# Side-chain replacements in a minibinder against a Myxococcia AIG2-like protein

The target was a gamma-glutamylcyclotransferase AIG2-like domain-containing protein from Myxococcia, and the sequence used may represent one domain of it.

Target sequence: MKRALDWIALYGSLMRGLGGMNSLGISDRMRYVGPCICAGELFDLGGYPGLRLGEARVVGELYAILDPQVLEILDEFEGFDPERPRESLYLRERTDLIDPPQMRAWVYRYNHVPDARARIGSGDWRAHLHSRSGT

The site included helical target residues such as S23, L24, I73, E76–E78, R86 and E87, strand residues Y90 and Y110, and loop residues such as Y48, L89 and H112. The binder was an 86-residue helical miniprotein.

Starting binder: GIPEIFVEGFEKQLRFKGLRLAEKLGEPAAPVMSFEEIKSLFSPDDAEELREIARRHEKVRIFEQLKPVLRRLRRLFRKIFERLEQ

Backbone model:
């Protein structure tokens, strides 16, 4: 039976040092691979980010999925219902990364139109948090 | 204090369930709680804070149908948080 590696790009609260992955109890179900850049625009949705696909650069972290059941946990956390995608808060879709090149990974993209004024120009959630808190 | 990831997860679930409820009722979904309001539900005096939140949202028709959901989610997240502290 073929075991295919699957990849996910995370750009928000589940990135290293932000505490989310450990607090959800999923740290041993995925393995950090390295930094990545997703193609899109990043928005501050009021304490957490959302990505909209596009041409700009979004800073993220690439992970190998060790336990595919982790996607069920993440789907519930992100509000993705595969039976009702049009009604979901985020959609889980595979996308081509800008970096690493030729890498496809899962990404959670925001499924609603955000306030354009909430755009994070840097595309970098970690940096955005530091600039807001002064820490 | 409760880790902010649980406040985030709670808000996502509330927004997700609120959007589905608003569609069922044929009404525009409205934000029912800010991040700070949700964070306050996990303080020692959350009964008073829930009453204050209800007063601020008294004109939002679907909020009354969301109150039982809020109480259920708070209980669930509190149980999860207590297990992770062990």
């Amino acid at each position: 039976m073929k075991r295919a590696l699957d990849w996910i790009a995370l750009y928000g609260s589940l990135m290293r040092g932000l505490g989310g992955m450990n607090s959800l109890g999923i740290s041993d179900r995925m393995r950090y691979v390295g930094p990545c850049i997703c193609a899109g625009e990043l928005f501050d949705l009021g304490g957490y980010p959302g990505l909209r696909l596009g041409e700009a650069r979004v800073v993220g972290e690439l992970y190998a999925i060790l336990d595919p059941q982790v996607l069920e946990i993440l789907d519930e956390f992100e509000g993705f219902d595969p039976e009702r995608p049009r009604e979901s808060l985020y959609l889980r879709e595979r996308t081509d990364l800008i970096d690493p090149p030729q890498m496809r990974a899962w990404v959670y993209r925001y499924n609603h139109v955000p306030d354009a004024r909430a755009r994070i120009g840097s595309g970098d959630w970690r940096a955005h948090l530091h600039s807001r808190s002064g820490t | 204090g409760i880790p902010e990831i649980f406040v985030e997860g709670f808000e996502k679930q509330l927004r997700f369930k609120g959007l589905r409820l608003a569609e069922k009722l044929g009404e525009p979904a409205a934000p029912v709680m800010s991040f700070e309001e949700i964070k306050s539900l996990f303080s020692p005096d959350d009964a008073e804070e829930l009453r204050e939140i209800a007063r601020r949202h008294e004109k939002v028709r679907i909020f009354e149908q969301l109150k039982p959901v809020l109480r259920r989610l708070r209980r669930l997240f509190r149980k999860i948080f207590e297990r992770l502290e062990q």

All structures and binding outcomes were computed, and no affinity measurement supports them. Each candidate was made from, and compared with, the best design up to that point, called the parent. Replacements always refer to the binder.

## Helix 3 and the margins of the site

The first candidate carried D45E in helix 3. The starting binder could not be placed reliably on the target, so the contacts of D45 were unknown. The D45E variant was predicted to bind the target better and became the parent. E45 made no consistent target contact. Glutamate favors helices more than aspartate does, so it may have helped by stabilizing the binder's fold.

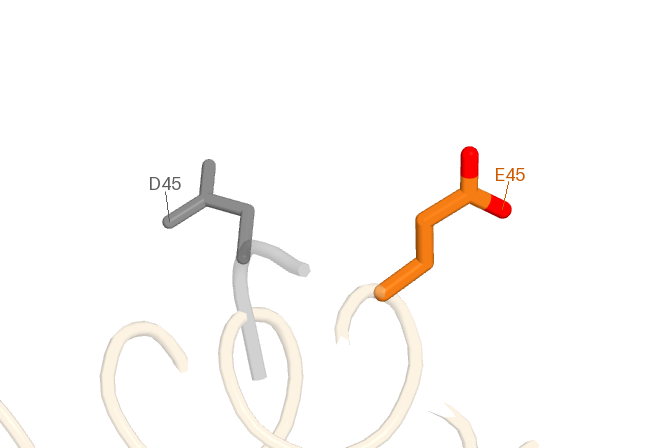
D45E, with the old binder overlaid on the new pose and no target residue in range; close-ups show old side chains in gray, new ones in orange and target residues in blue. In every panel, a dashed line is a polar contact in that particular model; the description keeps to bonds found in a majority of the models.

The next candidate combined F6L/P28Q/I62W. F6, in helix 1, rested against target S23 and L24. Of the loop residues, P28 had no regular target contact and I62 grazed target R29. The combination was predicted to be highly unfavorable for binding. No dependable pose remained. A smaller side chain at 6, the loss of a rigid proline or a bulky tryptophan could each have contributed.

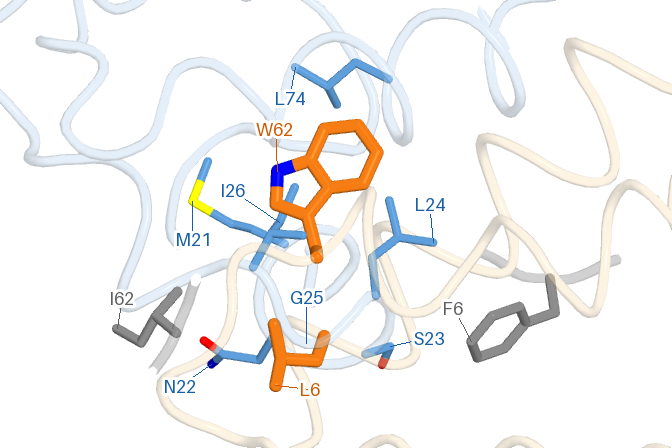
I62W and F6L, overlaid on the earlier pose, near target residues M21–I26 and L74.

In E23K/H57F, helix 1 residue E23 had been hydrogen-bonded to target H112, while helix 3 residue H57 had no persistent partner on the target. Once both were replaced, the modelled interaction was greatly strengthened, and this candidate became the parent. K23 made no lasting contact, but F57 lay against target L24 and I73, with a backbone hydrogen bond to R29. Binder R61 also met target R29, despite their like charges. Covering nonpolar surface with phenylalanine was a plausible benefit, although neither replacement was tested alone.

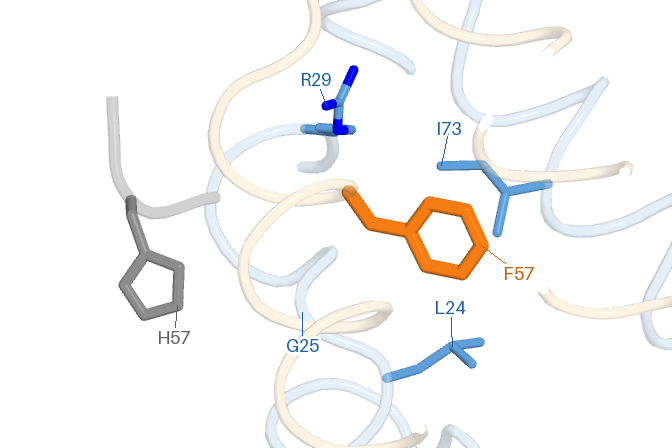
H57F, with the old binder overlaid on the new pose, beside target L24, G25, R29 and I73.

K23E/F42M restored the helix 1 glutamate and changed a loop phenylalanine. Neither K23 nor F42 had engaged the target consistently. Due to this pair, the predicted interaction was severely undermined. The binder could no longer be positioned with confidence, which the parent's contacts did not explain.

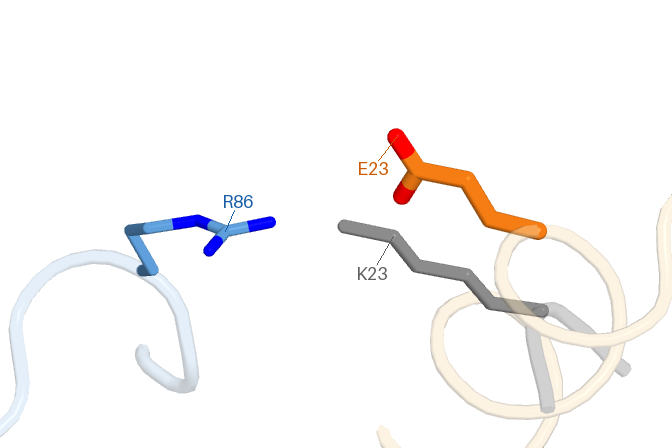
K23E near target R86.

R56Q changed a helix 3 arginine that only brushed target R29. In this binder, R56Q was predicted to reduce binding sharply. Q56 had no stable target contact, the adjacent F57 lost its contacts with target I73 and R29, and binder E58 lost a backbone hydrogen bond to target G25. The replacement appeared to unsettle the neighboring stretch of the binder.

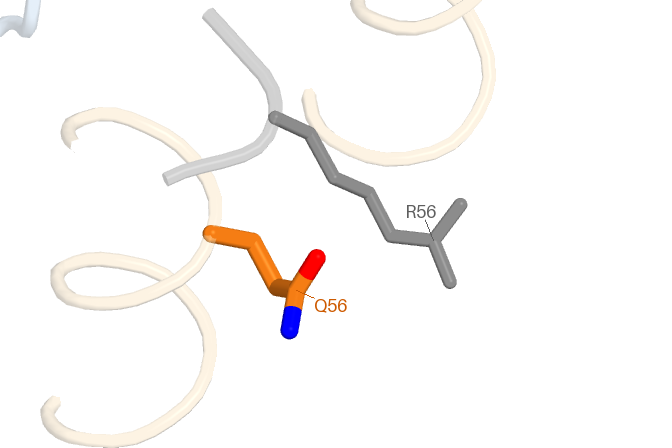
R56Q, with no target residue close enough to be drawn.

F42M was then tested alone, at the loop position without a regular target contact. The F42M variant was predicted to bind far worse. Its pose was unresolved, so this replacement was enough to account for the K23E/F42M result. The aromatic ring may have supported the binder's own core in a way that flexible methionine could not.

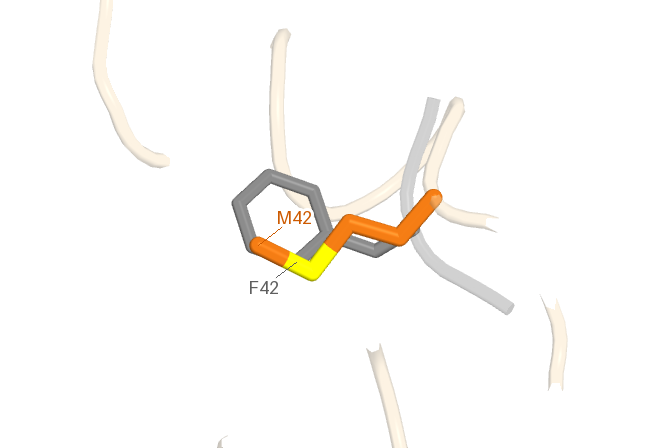
F42M, overlaid on the earlier pose, with no target residue nearby.

## Helix 1 and the middle of the site

K12W replaced a helix 1 lysine that lay against target Y48, L89 and Y90 and formed a salt bridge with E78. The computed effect on binding was strongly unfavorable. No reliable arrangement of the complex emerged. Lysine offers a slender nonpolar stem and a positive tip, whereas tryptophan could not pair with the charge of E78 and was probably too wide for the space.

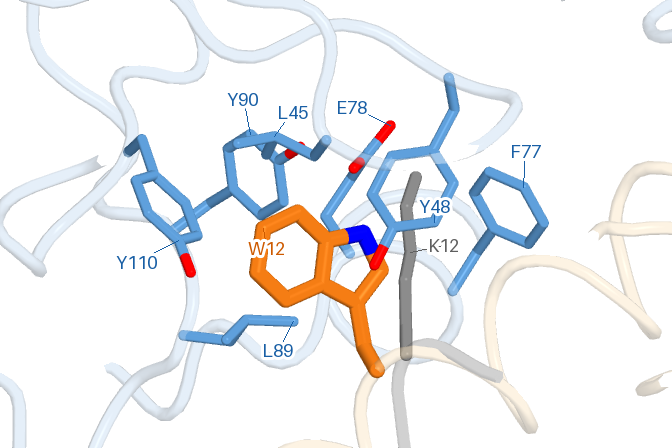
K12W, overlaid on the earlier pose, among target Y48, F77, E78, L89 and Y90.

K23E/R51I/R56Q altered one position in helix 1 and two in helix 3. K23 and R51 lacked steady partners on the target, and R56 lightly touched target R29. With these replacements made, the modelled interaction was strengthened, and the candidate became the parent.

E23 regained its hydrogen bond to target H112, while I51 and Q56 made no consistent contact. The pose shifted: binder F6 gained contact with target S23, and K12 and Q13 with target F77. Binder E8 left target F77, and E11 left Y48. The gain could not be assigned to one replacement, but the cost of R56Q evidently depended on the surrounding sequence or pose.

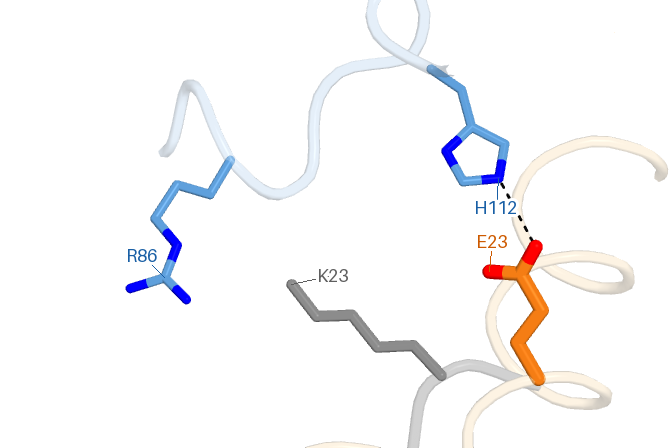
K23E beside target R86 and H112.

I5L/K12E/R71K changed three interface residues. I5 sat against target L14, G20, S23 and F77, and K12 lay along Y48, F77, L89 and Y90 while pairing with E78. R71, in helix 4, leaned on target E76 and formed a salt bridge with it. Owing to these replacements, predicted binding was heavily undermined. L5 kept the contacts of I5 and added target L24. E12 hydrogen-bonded to target Y90 but lost F77 and the salt bridge, and K71 only grazed E76. The lost charge pairs were a likely cause, particularly with a glutamate now near target E78.

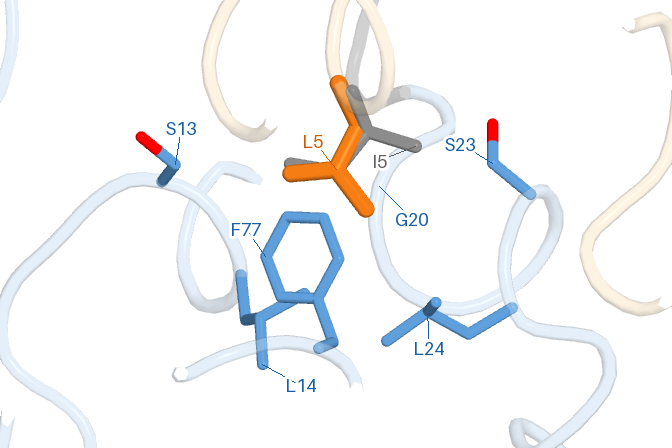
I5L, from the triple replacement, among target L14, G20, S23, L24 and F77.

I5L was next isolated, again changing the residue that faced target L14, G20, S23 and F77. In this binder, I5L left predicted binding about the same, and the parent was retained. L5 reached target L24 while binder F6 lost it, apparently an even exchange. This pointed to K12E, R71K or both as the source of the preceding loss.

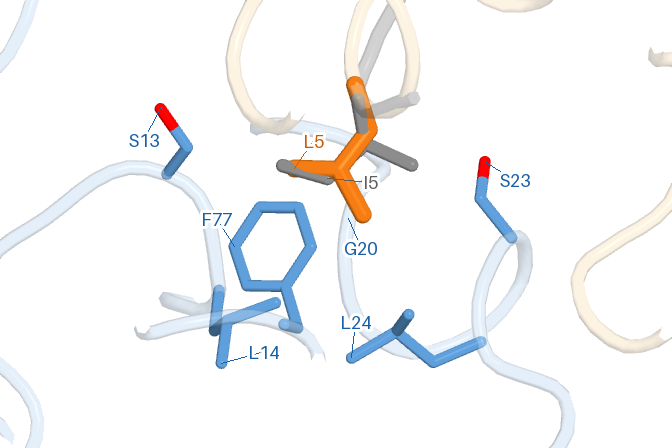
I5L alone, among target L14, G20, S23, L24 and F77.

R20E reversed the charge of a helix 1 residue that hydrogen-bonded to the backbone of target R86. The R20E variant was expected to bind the target much worse. E20 found no lasting partner and the pose moved, with binder Q13 losing target F77 and G79 and binder E11 returning to Y48. Arginine can donate a hydrogen bond to a backbone carbonyl and glutamate cannot, which probably released an anchor for the helix.

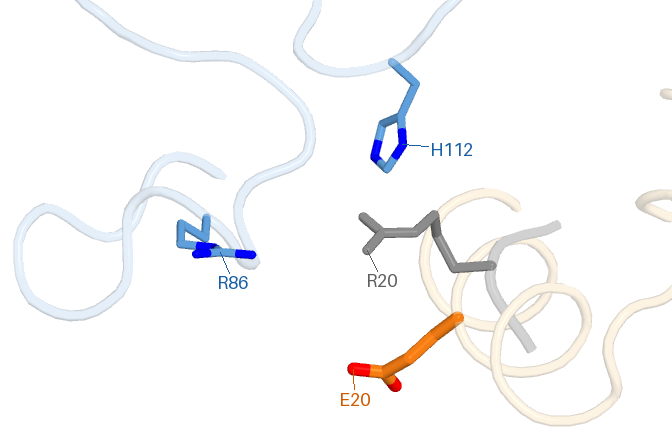
R20E near target R86 and H112.

F16R replaced a helix 1 ring in contact with target S88, L89, Y110 and H112. It was predicted to be very unfavorable for the interaction. R16 kept L89 and H112, adding a hydrogen bond to the latter, but lost S88 and Y110. Further along the helix, L19 and E23 lost target H112, and R20 lost its bond to R86. The broad nonpolar ring seemed to seat this whole segment better than a flexible, charged chain.

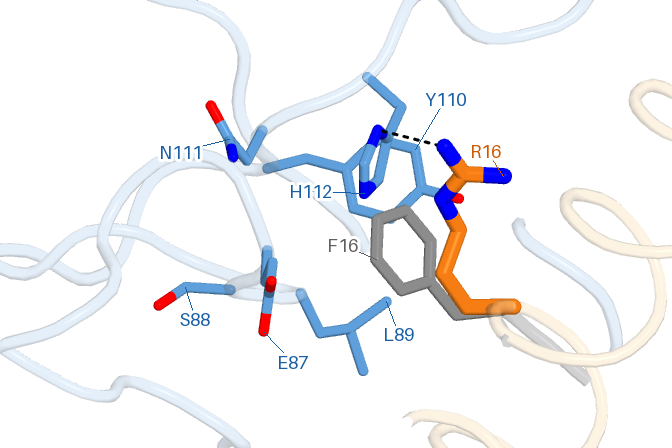
F16R among target S88, L89, Y110, N111 and H112.

I5S/Q13D/R78N shortened three side chains. I5 occupied the patch around target L14 and F77, and Q13, also in helix 1, hydrogen-bonded to the backbone of E76 and F77 and touched G79. R78, in helix 4, paired with target E87 and lay against the like-charged R84. Once all three were replaced, the computed interaction was greatly weakened. S5 held only a hydrogen bond to target S23, D13 skimmed G79 and L89, and N78 kept R84 but lost E87. Lost nonpolar contact, backbone bonds and charge pairing were all possible causes.

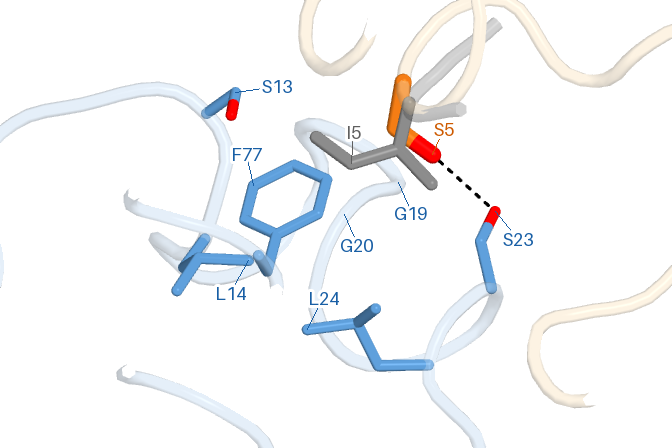
I5S among target L14, G20, S23, L24 and F77.

## Helix 4 and the flanks of the interface

F63V reduced a helix 4 residue that contacted target L24 and I73. Due to F63V, the modelled interaction was substantially undermined. V63 reached only L24. In helix 1, F16 lost target Y110, and L19 and E23 lost H112, suggesting that the larger ring helped to orient the whole binder.

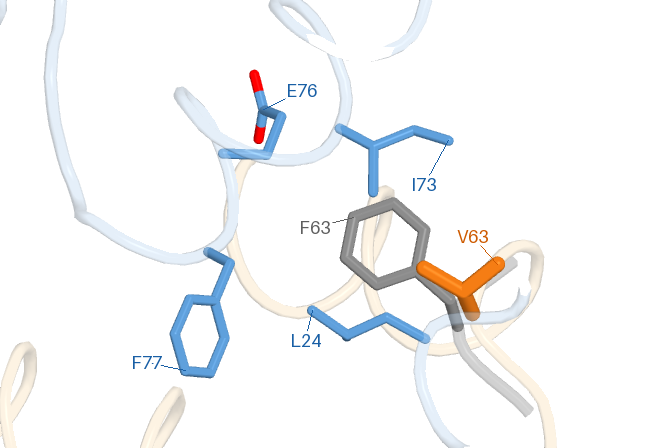
F63V beside target L24, I73, E76 and F77.

E23Q removed the charge from the helix 1 residue hydrogen-bonded to target H112. In this binder, E23Q reduced predicted binding. Q23 made no regular contact, while binder F16 lost target Y110 and R20 lost its bond to R86. A carboxylate probably held the histidine better than an amide did. The bond was not indispensable, however, since the earlier K23 parent had lacked it.

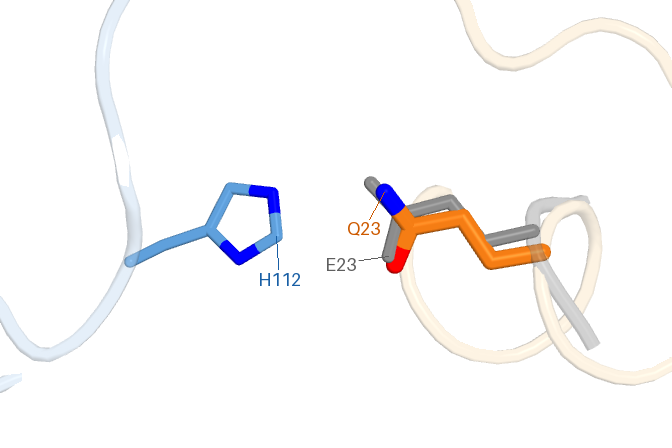
E23Q next to target H112.

K12V/F63Y/R74E involved both contacting helices. K12 paired with target E78 amid aromatic residues, F63 covered L24 and I73, and helix 4 residue R74 formed a salt bridge with E76. This variant was predicted to bind far worse. It had no trustworthy pose. Removing positive charges beside target glutamates and adding a hydroxyl at a nonpolar patch may all have mattered, but their effects were not separated.

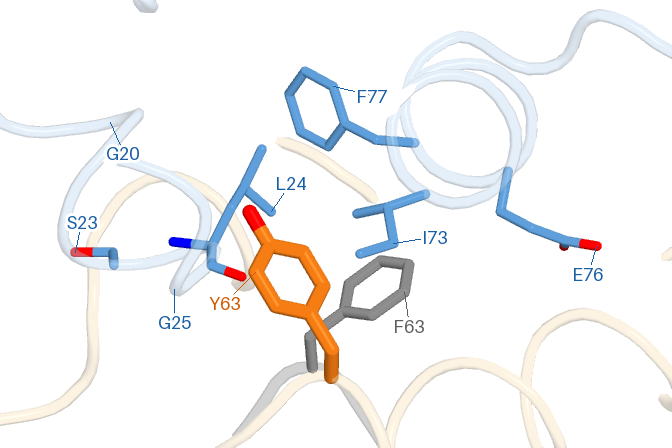
F63Y, overlaid on the earlier pose, near target L24, I73, E76 and F77.

P31D changed a loop proline with no persistent target contact. Its computed effect on binding was essentially neutral, and the parent was kept. D31 hydrogen-bonded to target Y110 and the backbone of D115, and touched P114. Binder F16 lost target H112, however, and R71 no longer rested against E76. These losses may have offset the new peripheral contacts.

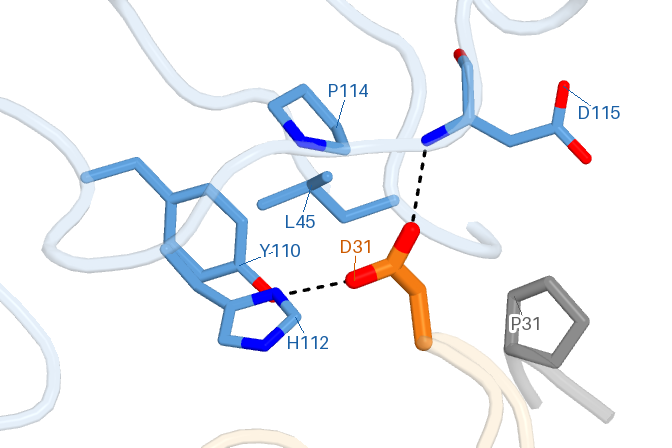
P31D near target Y110, H112, P114 and D115.

Q56R/F57H restored the starting residues at two helix 3 positions, neither of which contacted the target consistently in the parent. Once they were restored, the predicted interaction was severely weakened. The pose became uncertain, and direct contacts offered no explanation. R56 and H57 had been compatible with a defined pose in the D45E design, which differed only in having R51 instead of I51, so these helix 3 positions probably acted interdependently.

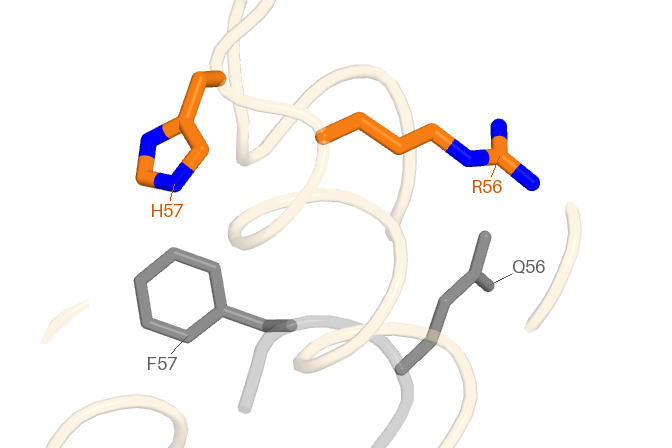
F57H and Q56R, overlaid on the earlier pose, with no target residue in range.

## The resulting design and the preferences of the site

The best design overall was the K23E/R51I/R56Q candidate, which differed from the start by D45E/R51I/R56Q/H57F. It had a confidently modelled interface and was predicted to bind far better than the starting binder.

Final binder: GIPEIFVEGFEKQLRFKGLRLAEKLGEPAAPVMSFEEIKSLFSPEDAEELIEIARQFEKVRIFEQLKPVLRRLRRLFRKIFERLEQ

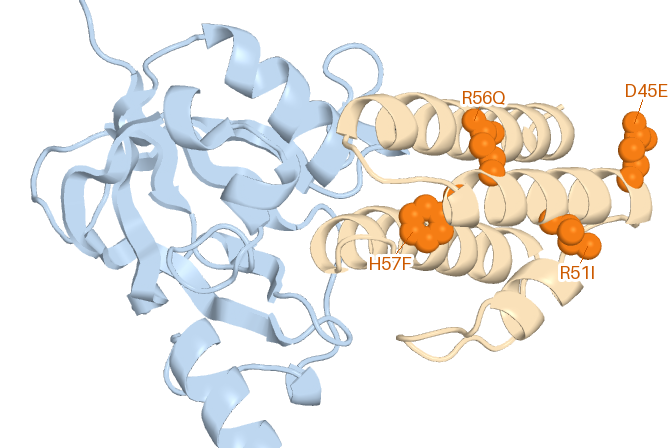
The final complex, with the target in pale blue, the binder in pale orange and side chains that differ from the start as orange spheres.

The predictions favored an interface carried by binder helices 1 and 4, although all the retained replacements lay in helix 3 and appeared to act indirectly. Nonpolar contact came from isoleucine or leucine at 5 against target L14 and F77, F6 against S23 and L24, F16 against L89 and Y110, and F63 against L24 and I73.

Among polar residues, the models favored lysine at 12 for target E78, arginine at 20 for the R86 backbone and glutamate at 23 for H112. Q13 at the backbone of target E76 and F77, R71 and R74 at E76, and R78 at E87 also appeared useful, but were changed only in combinations.

The predictions argued against bulk or lost positive charge at 12, an acid at 20, arginine at 16, a small side chain at 63 and methionine at 42. They gave no advantage to added peripheral contacts that came at the expense of existing ones.